Mutating a minibinder against a STAS/SEC14 domain protein

A tyrosine on one of the target's strands offers a binder both a backbone to pair with and an aromatic ring to rest against. The target is a STAS/SEC14 domain-containing protein from Bacillaceae, and the binder has 66 residues, with three helices and a short strand.

Target sequence: MIKFKTNNIENVIEIEVEGAIMEQDIKDFEHYFEEKKAEQGKINLLMVLNGVRYSTKGLIEDFKFDKNHWDDFNKIAVVSDKKWIEFGTKVMEIFPKVEVEHFNKDEREKALAWLQ

Starting binder: QDALEEFEEENPDDEFVIDGDELDEEQIRLYKKLFNAYMEYFIENGEDDSSFAYFYRFFRYILKNQ

Folding the sequences together gives this model.
Amino acid sequence: MIKFKTNNIENVIEIEVEGAIMEQDIKDFEHYFEEKKAEQGKINLLMVLNGVRYSTKGLIEDFKFDKNHWDDFNKIAVVSDKKWIEFGTKVMEIFPKVEVEHFNKDEREKALAWLQ
Amino acid sequence: QDALEEFEEENPDDEFVIDGDELDEEQIRLYKKLFNAYMEYFIENGEDDSSFAYFYRFFRYILKNQ
Repeated sequence: MIKFKTNNIENVIEIEVEGAIMEQDIKDFEHYFEEKKAEQGKINLLMVLNGVRYSTKGLIEDFKFDKNHWDDFNKIAVVSDKKWIEFGTKVMEIFPKVEVEHFNKDEREKALAWLQ
Repeated sequence: QDALEEFEEENPDDEFVIDGDELDEEQIRLYKKLFNAYMEYFIENGEDDSSFAYFYRFFRYILKNQ
């Protein structure tokens, strides 16, 4: 499930991702993302992860979204108690347009400051 | 029909864990199957897709750390 969070920061999309992610969750996120992109251009993303697993259809739909929209992102902050930092650093080496950074669950405000 | 669509039809009920510290043997097997399907998809649809480089490093990271 993807929960869209309200915040007052322009060009920052904040979501909480929890549990099973289905194809419809990705389609709902794409619709929301496209509305924000039309208003604000490049998007910064704050993702809070809470035990995330994808259905097969959800993962493939996420792949299609990422392929079509990678150039629409500026910064992506991943908030999780897991160690994503090696992944984020290596992604940045290939895709210099998009910066990806990992933050712990108690560092949400630090993540928001980094996205601004 | 491309290789990812075939993978989806063959594996409609599988789930993929992405925010865990360690994957069990079943999850590793599923990610290897997905990686193979993704490689076939890339070969069929060409090179220089920036999303290919992203997913290739993602799969290498997942499989290397297990």

All structures and outcomes here come from comparing computer predictions, not from measurement. Each trial mutates the working design, meaning the best binder so far.

Q: Binder loop residue Ile18 pairs its backbone with target Val52 and rests against target Tyr54. If the binder carried Ile18 to Tyr, would predicted binding get stronger?

A: No, it would weaken sharply. The variant has no reliable placement on the target, perhaps because a ring is too bulky beside the paired backbones.

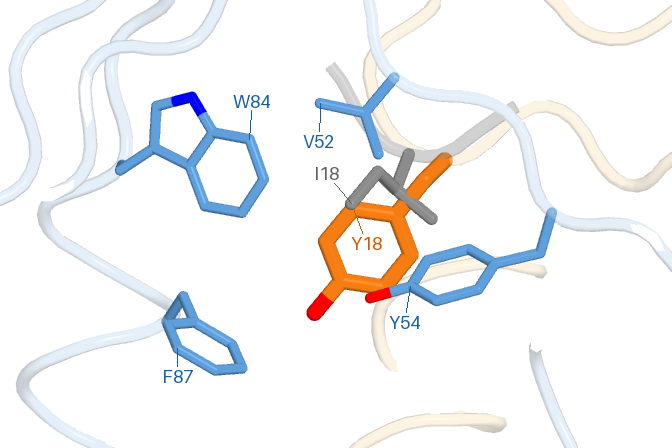
Ile18 to Tyr near target Val52 and Tyr54, with the old side chain gray, the new one orange and target residues blue. Throughout, dashed lines are the polar contacts of just the one model drawn; the text goes by what most predictions agree on, which may be fewer bonds.

Q: Tyr61, in the binder's third helix, touches target Glu86. Is there any predicted binding penalty from Tyr61 to Lys?

A: None, and no bonus either, so Tyr61 stays. The lysine lies against target Phe87, near the like charge of target Lys90. The ring seems dispensable here.

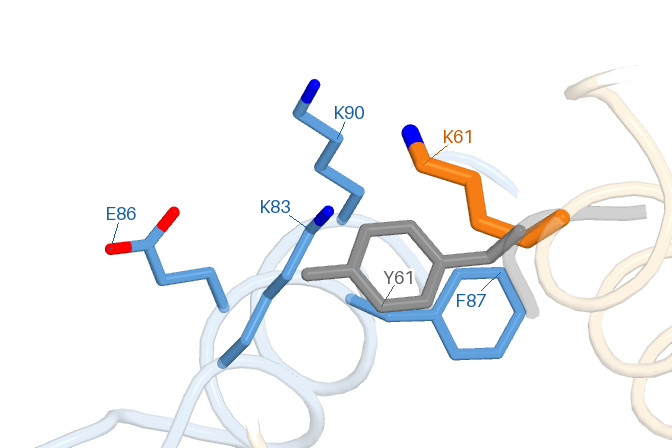
Tyr61 to Lys, with target Glu86, Phe87 and Lys90.

Q: Binder Phe7 touches target Thr56, Glu15 on the binder's strand forms a salt bridge with target Arg53, and binder Ile18 meets target Tyr54. How does a variant with Phe7 to Tyr, Glu15 to Trp and Ile18 to Glu compare with the working design?

A: It is predicted to bind far more weakly, with no clear docking position. Losing the salt bridge and putting a charge among nonpolar groups are both plausible causes.

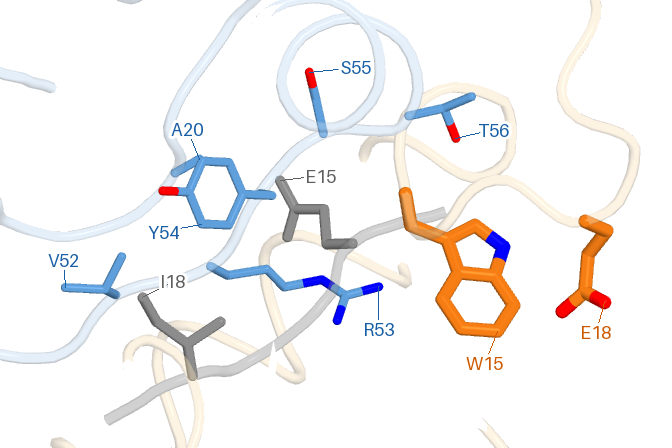
Glu15 to Trp and Ile18 to Glu, with target Val52, Arg53 and Tyr54.

Q: Binder Glu15 pairs with target Arg53, binder Tyr41 grazes target Phe63 and Lys67, and binder Phe55 leans on that same phenylalanine. Would Glu15 to Arg, Tyr41 to Lys and Phe55 to Val strengthen modelled binding?

A: No, it would weaken greatly, leaving the complex uncertain. The new positive charges may repel the target's, and valine offers less surface than phenylalanine.

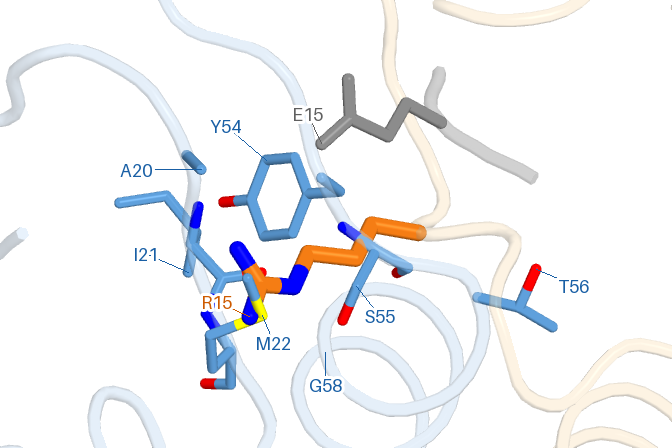
Glu15 to Arg, overlaid on the earlier pose, with target Tyr54, Ser55 and Thr56.

Q: Phe58, in the binder's third helix, sits against target Phe87. Does Phe58 to Leu carry a predicted penalty?

A: No, nor a bonus, and it is not kept. Leucine only brushes target Gly88, while binder Asp19 rearranges its hydrogen bonds, which may offset the lost ring contact.

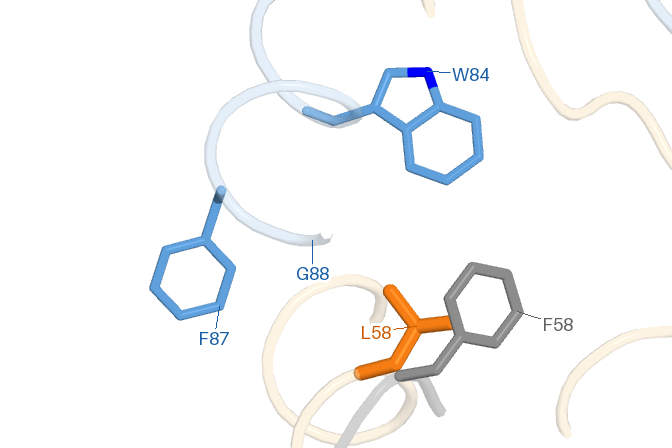
Phe58 to Leu, with target Trp84, Phe87 and Gly88.

Q: Binder Tyr38 touches target Phe63, and binder Tyr54 nestles among target Trp70, Phe87, Val91 and Phe95. Binder Arg57 forms a salt bridge with target Glu93. How does the binder fare with Tyr38 to Asn, Tyr54 to Met and Arg57 to Met?

A: It is expected to bind more weakly than the working design, and its placement is doubtful. Giving up aromatic packing and a charge pair together probably costs too much.

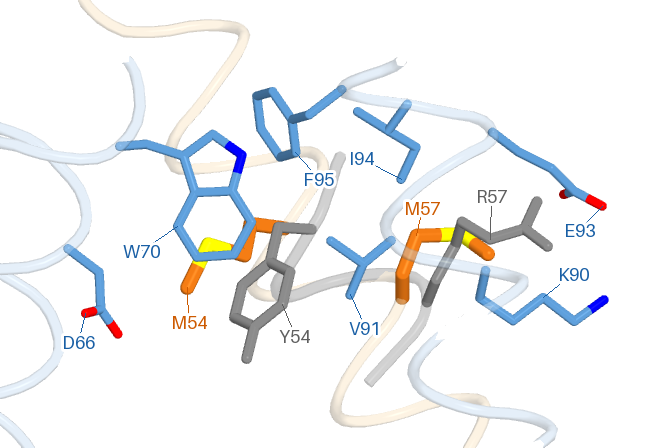
Tyr54 to Met and Arg57 to Met, with target Trp70, Glu93 and Phe95.

Q: Binder Asn11 makes a backbone hydrogen bond to target Thr56, while binder Ser50 and Tyr61 touch target Phe95 and Glu86, respectively. Would Asn11 to Asp, Ser50 to Ala and Tyr61 to Phe make computed binding stronger?

A: No, it would become much weaker. No trustworthy arrangement emerges, and the contacts do not explain why such modest changes cost so much.

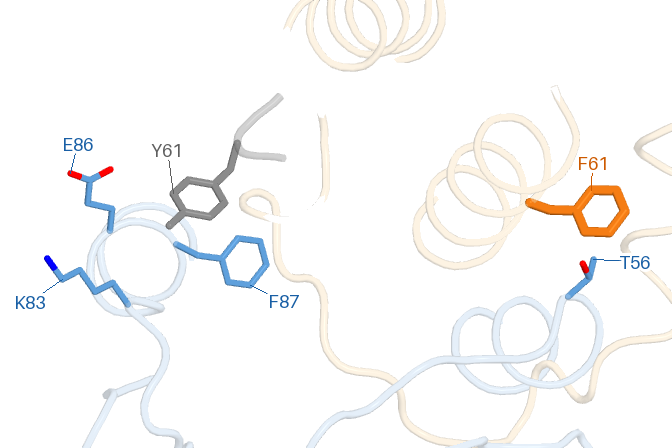
Tyr61 to Phe, overlaid on the earlier pose, with target Lys83, Glu86 and Phe87.

Q: Binder Asp19 hydrogen-bonds to the backbone of target Gly51 and Val52, while binder Glu15 and Phe58 meet target Arg53 and Phe87, respectively. Is a penalty predicted for Glu15 to Tyr, Asp19 to Thr and Phe58 to His?

A: Yes, a penalty, with no dependable binding geometry. Removing the acidic groups that hold the target's strand and loop may be responsible.

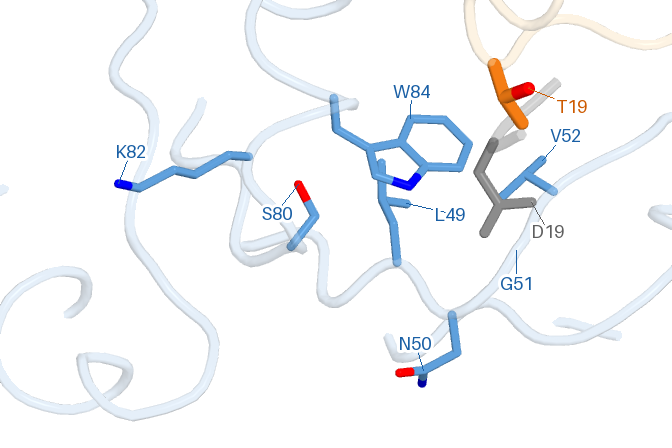
Asp19 to Thr, with target Gly51, Val52 and Lys82.

Q: Binder Ile18 lies alongside target Val52 and Tyr54. How does the Ile18 to Val variant bind compared with the working design?

A: It is predicted to bind about equally, so isoleucine stays. Valine preserves the backbone pairing and touches target Val52, Tyr54 and Trp84. Given the tyrosine result, this spot seems to suit compact, branched side chains.

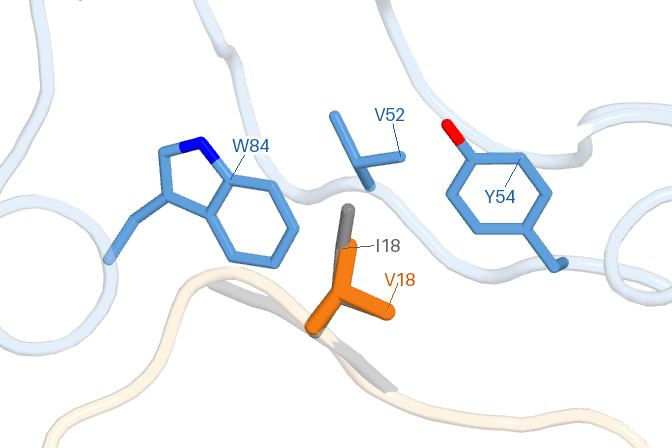
Ile18 to Val, with target Val52, Tyr54 and Trp84.

Q: Leu34, in the binder's second helix, contacts target Leu59. With Leu34 to Ala, would predicted binding get stronger?

A: No, it would fall steeply, and the binder would have no definite position. Alanine probably leaves a hydrophobic gap, at the interface or within the binder itself.

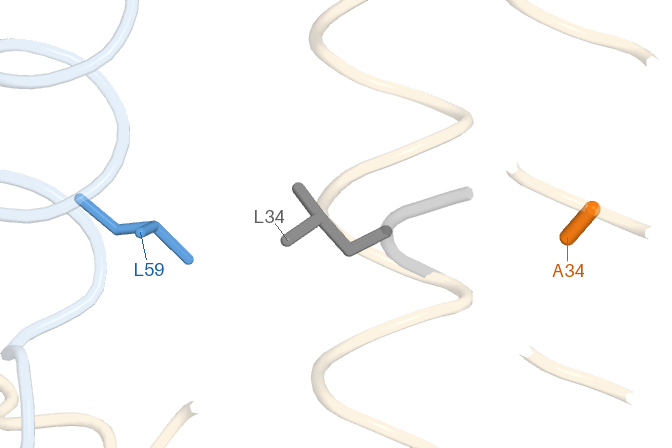
Leu34 to Ala, overlaid on the earlier pose, with target Leu59.

Q: Binder Leu4 touches target Phe63. Binder Phe16 covers target Thr56 and Leu59 and pairs its backbone with target Tyr54, which binder Ile18 also contacts. Is there a computed penalty from Leu4 to Val, Phe16 to Glu and Ile18 to Met?

A: Yes, a large one, with no convincing complex. A charge against target Leu59 is a likely culprit, though the other mutations may contribute.

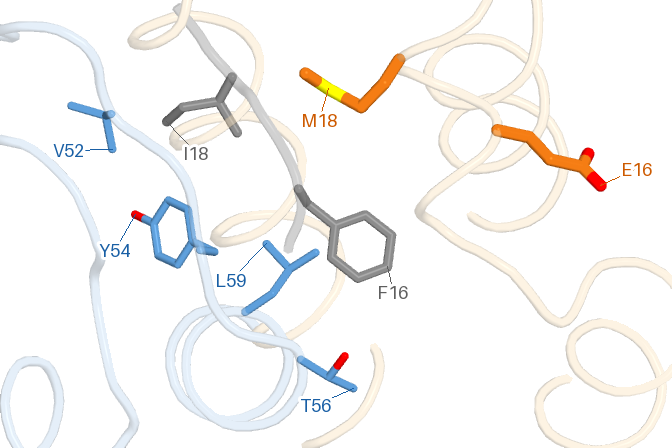
Ile18 to Met and Phe16 to Glu, overlaid on the earlier pose, with target Tyr54, Thr56 and Leu59.

Q: Asp14, in the loop before the binder's strand, hydrogen-bonds through its backbone to target Thr56. How does Asp14 to Gly compare with the working design?

A: It is predicted to bind far more tightly and becomes the working design. The backbone bonding persists, binder Asp19 replaces binder Asp21 in a salt bridge with target Lys82, and binder Tyr54 reaches target Phe63. Glycine allows backbone angles that other residues resist, so it may relax the turn into the strand.

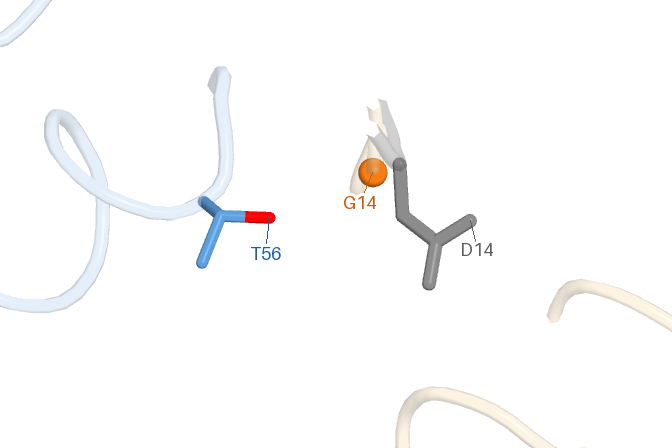
Asp14 to Gly, with target Thr56.

Q: Binder Asp2 and Ser50 make no lasting target contact in this design, and binder Phe55 only skims target Phe63. Would Asp2 to Thr, Ser50 to Pro and Phe55 to His strengthen modelled binding?

A: Yes, it would get stronger, and all three are carried forward. Binder Pro50 rests on target Trp70, binder His55 meets target Phe63 and hydrogen-bonds to target Asp66, and binder Thr2 has no steady partner. Proline may stiffen its loop, and histidine seems suited to a partly aromatic, partly acidic patch, but neither is tested alone.

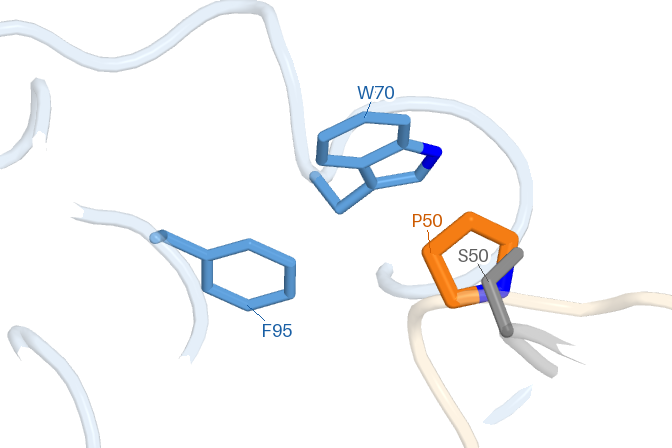
Ser50 to Pro, with target Trp70 and Phe95.

Q: Binder Asp19 hydrogen-bonds to target Gly51 and Val52, while binder Ser51 and Phe58 touch target Asp66 and Phe87, respectively. Is there any predicted penalty from Asp19 to Ile, Ser51 to Trp and Phe58 to Tyr?

A: Yes, a heavy one. The tryptophan spreads over target Asp66, Lys67, Trp70 and Phe95, and the tyrosine stays on target Phe87, but the isoleucine loses steady contact. Added bulk apparently cannot replace the loop's polar anchor, and may itself displace the binder.

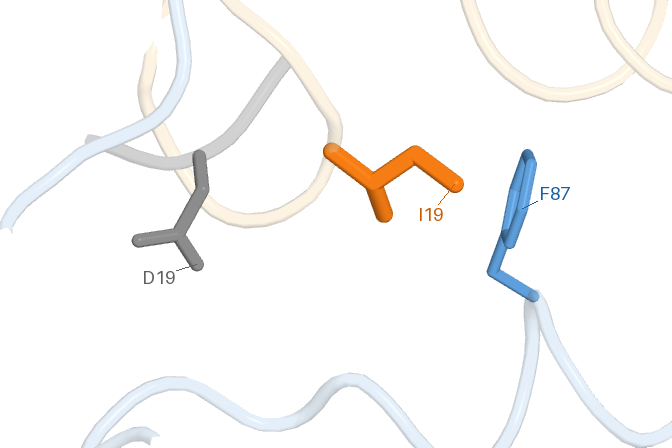
Asp19 to Ile, with the old binder overlaid on the new pose and target Phe87 drawn.

Q: Binder Glu5 has no regular target partner, and binder Val17 grazes target Val52 and Arg53. Binder Tyr61 now hydrogen-bonds to the backbone of target Lys83 and touches target Trp84 and Phe87. How does a variant with Glu5 to Asp, Val17 to Pro and Tyr61 to Glu compare?

A: It is expected to bind more tightly and becomes the working design. Binder Asp5 still lacks a partner, binder Pro17 makes only light contact, and binder Glu61 lies on target Phe87. These contacts do not clearly explain the gain, though proline might hold the strand in a useful shape.

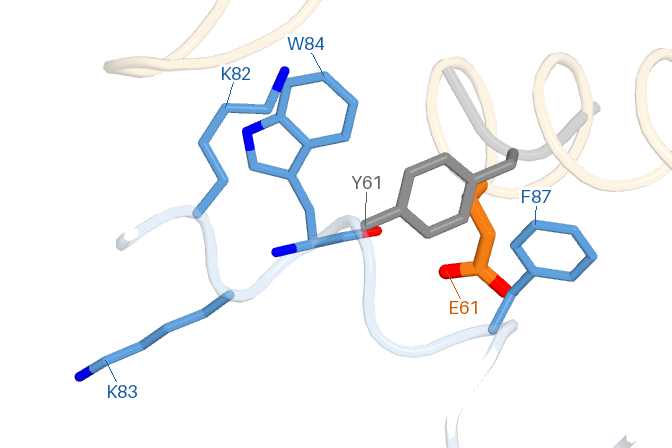
Tyr61 to Glu, with target Lys82, Lys83, Trp84 and Phe87.

Q: Binder Asp19 bonds to the backbone of target Gly51 and Val52, binder Pro50 sits on target Trp70 and Asp71, and binder His55 bonds to target Asp66. Would Asp19 to Met, Pro50 to Leu and His55 to Tyr strengthen predicted binding?

A: No, it would weaken greatly. The tyrosine hydrogen-bonds to target Asp62 and Asp66, but methionine packs without aspartate's hydrogen bonds, and leucine scarcely reaches target Trp70. The losses in these loops probably dominate.

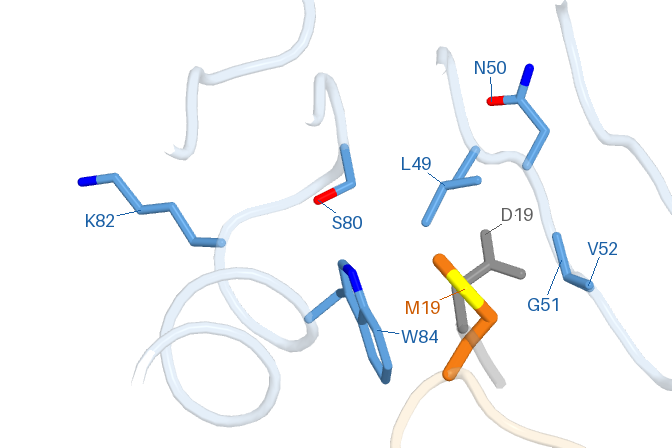
Asp19 to Met, with target Leu49, Gly51, Val52 and Trp84.

Q: Binder Glu15 pairs with target Arg53, which binder Pro17 brushes, and binder Ile62 contacts target Trp84. Is a penalty computed for Glu15 to Lys, Pro17 to Met and Ile62 to Lys?

A: Yes, a severe one, and the binder's position becomes unclear. Reversing the charge beside target Arg53 and adding one at a hydrophobic contact could each hurt.

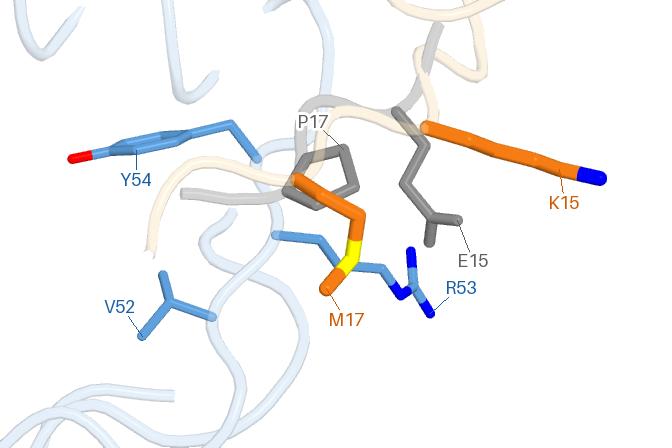
Pro17 to Met and Glu15 to Lys, with target Val52, Arg53 and Tyr54.

Q: Binder Pro12 skims target Thr56, binder Phe16 covers target Tyr54, Thr56 and Leu59, and binder Ala53 touches target Phe95. How does the binder fare with Pro12 to Glu, Phe16 to Leu and Ala53 to Glu?

A: It is predicted to bind more weakly than the working design. The glutamates keep the earlier contacts, and leucine retains the backbone pairing with target Tyr54 but stops packing against it. Binder Glu8 and Gly14 also loosen their hold on target Thr56. A smaller side chain and a floppier loop may share the blame.

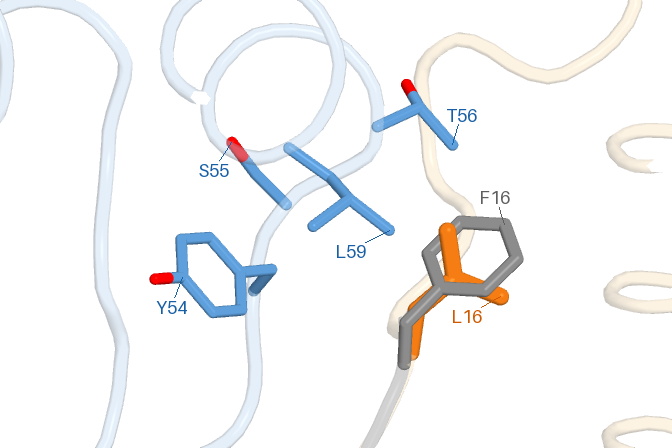
Phe16 to Leu, with target Tyr54, Thr56 and Leu59.

The best design overall carries Asp2 to Thr, Glu5 to Asp, Asp14 to Gly, Val17 to Pro, Ser50 to Pro, Phe55 to His and Tyr61 to Glu. Its interface is confidently modelled, and its predicted binding is far better than the starting binder's.

Final binder: QTALDEFEEENPDGEFPIDGDELDEEQIRLYKKLFNAYMEYFIENGEDDPSFAYHYRFFREILKNQ

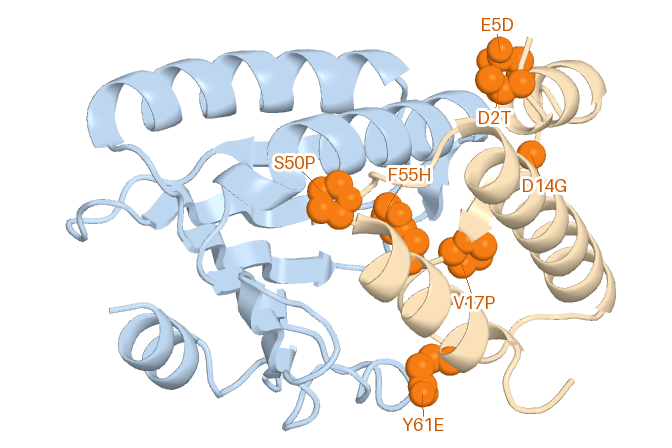
The final complex, with the target pale blue, the binder pale orange and side chains changed from the start as orange spheres.

The predictions favor a binder whose backbone pairs with target Val52, Tyr54 and Thr56. Along that stretch of the binder, they favor glycine at 14, the only gain traced to a single mutation, and isoleucine or valine at 18. Combined trials suggest keeping Glu15 for its salt bridge, Phe16 for packing and Asp19 for its hydrogen bonds.

Against the target's helices, they favor binder Leu34 on target Leu59 and, less certainly, binder Pro50 and Tyr54 around target Trp70, with binder His55 beside target Phe63 and Asp66. Binder positions 58 and 61 can do without rings. The changes to avoid are a bulky ring at 18, alanine at 34 and, probably, a positive charge at 15, an acid at 16 or 18, or a nonpolar side chain at 19.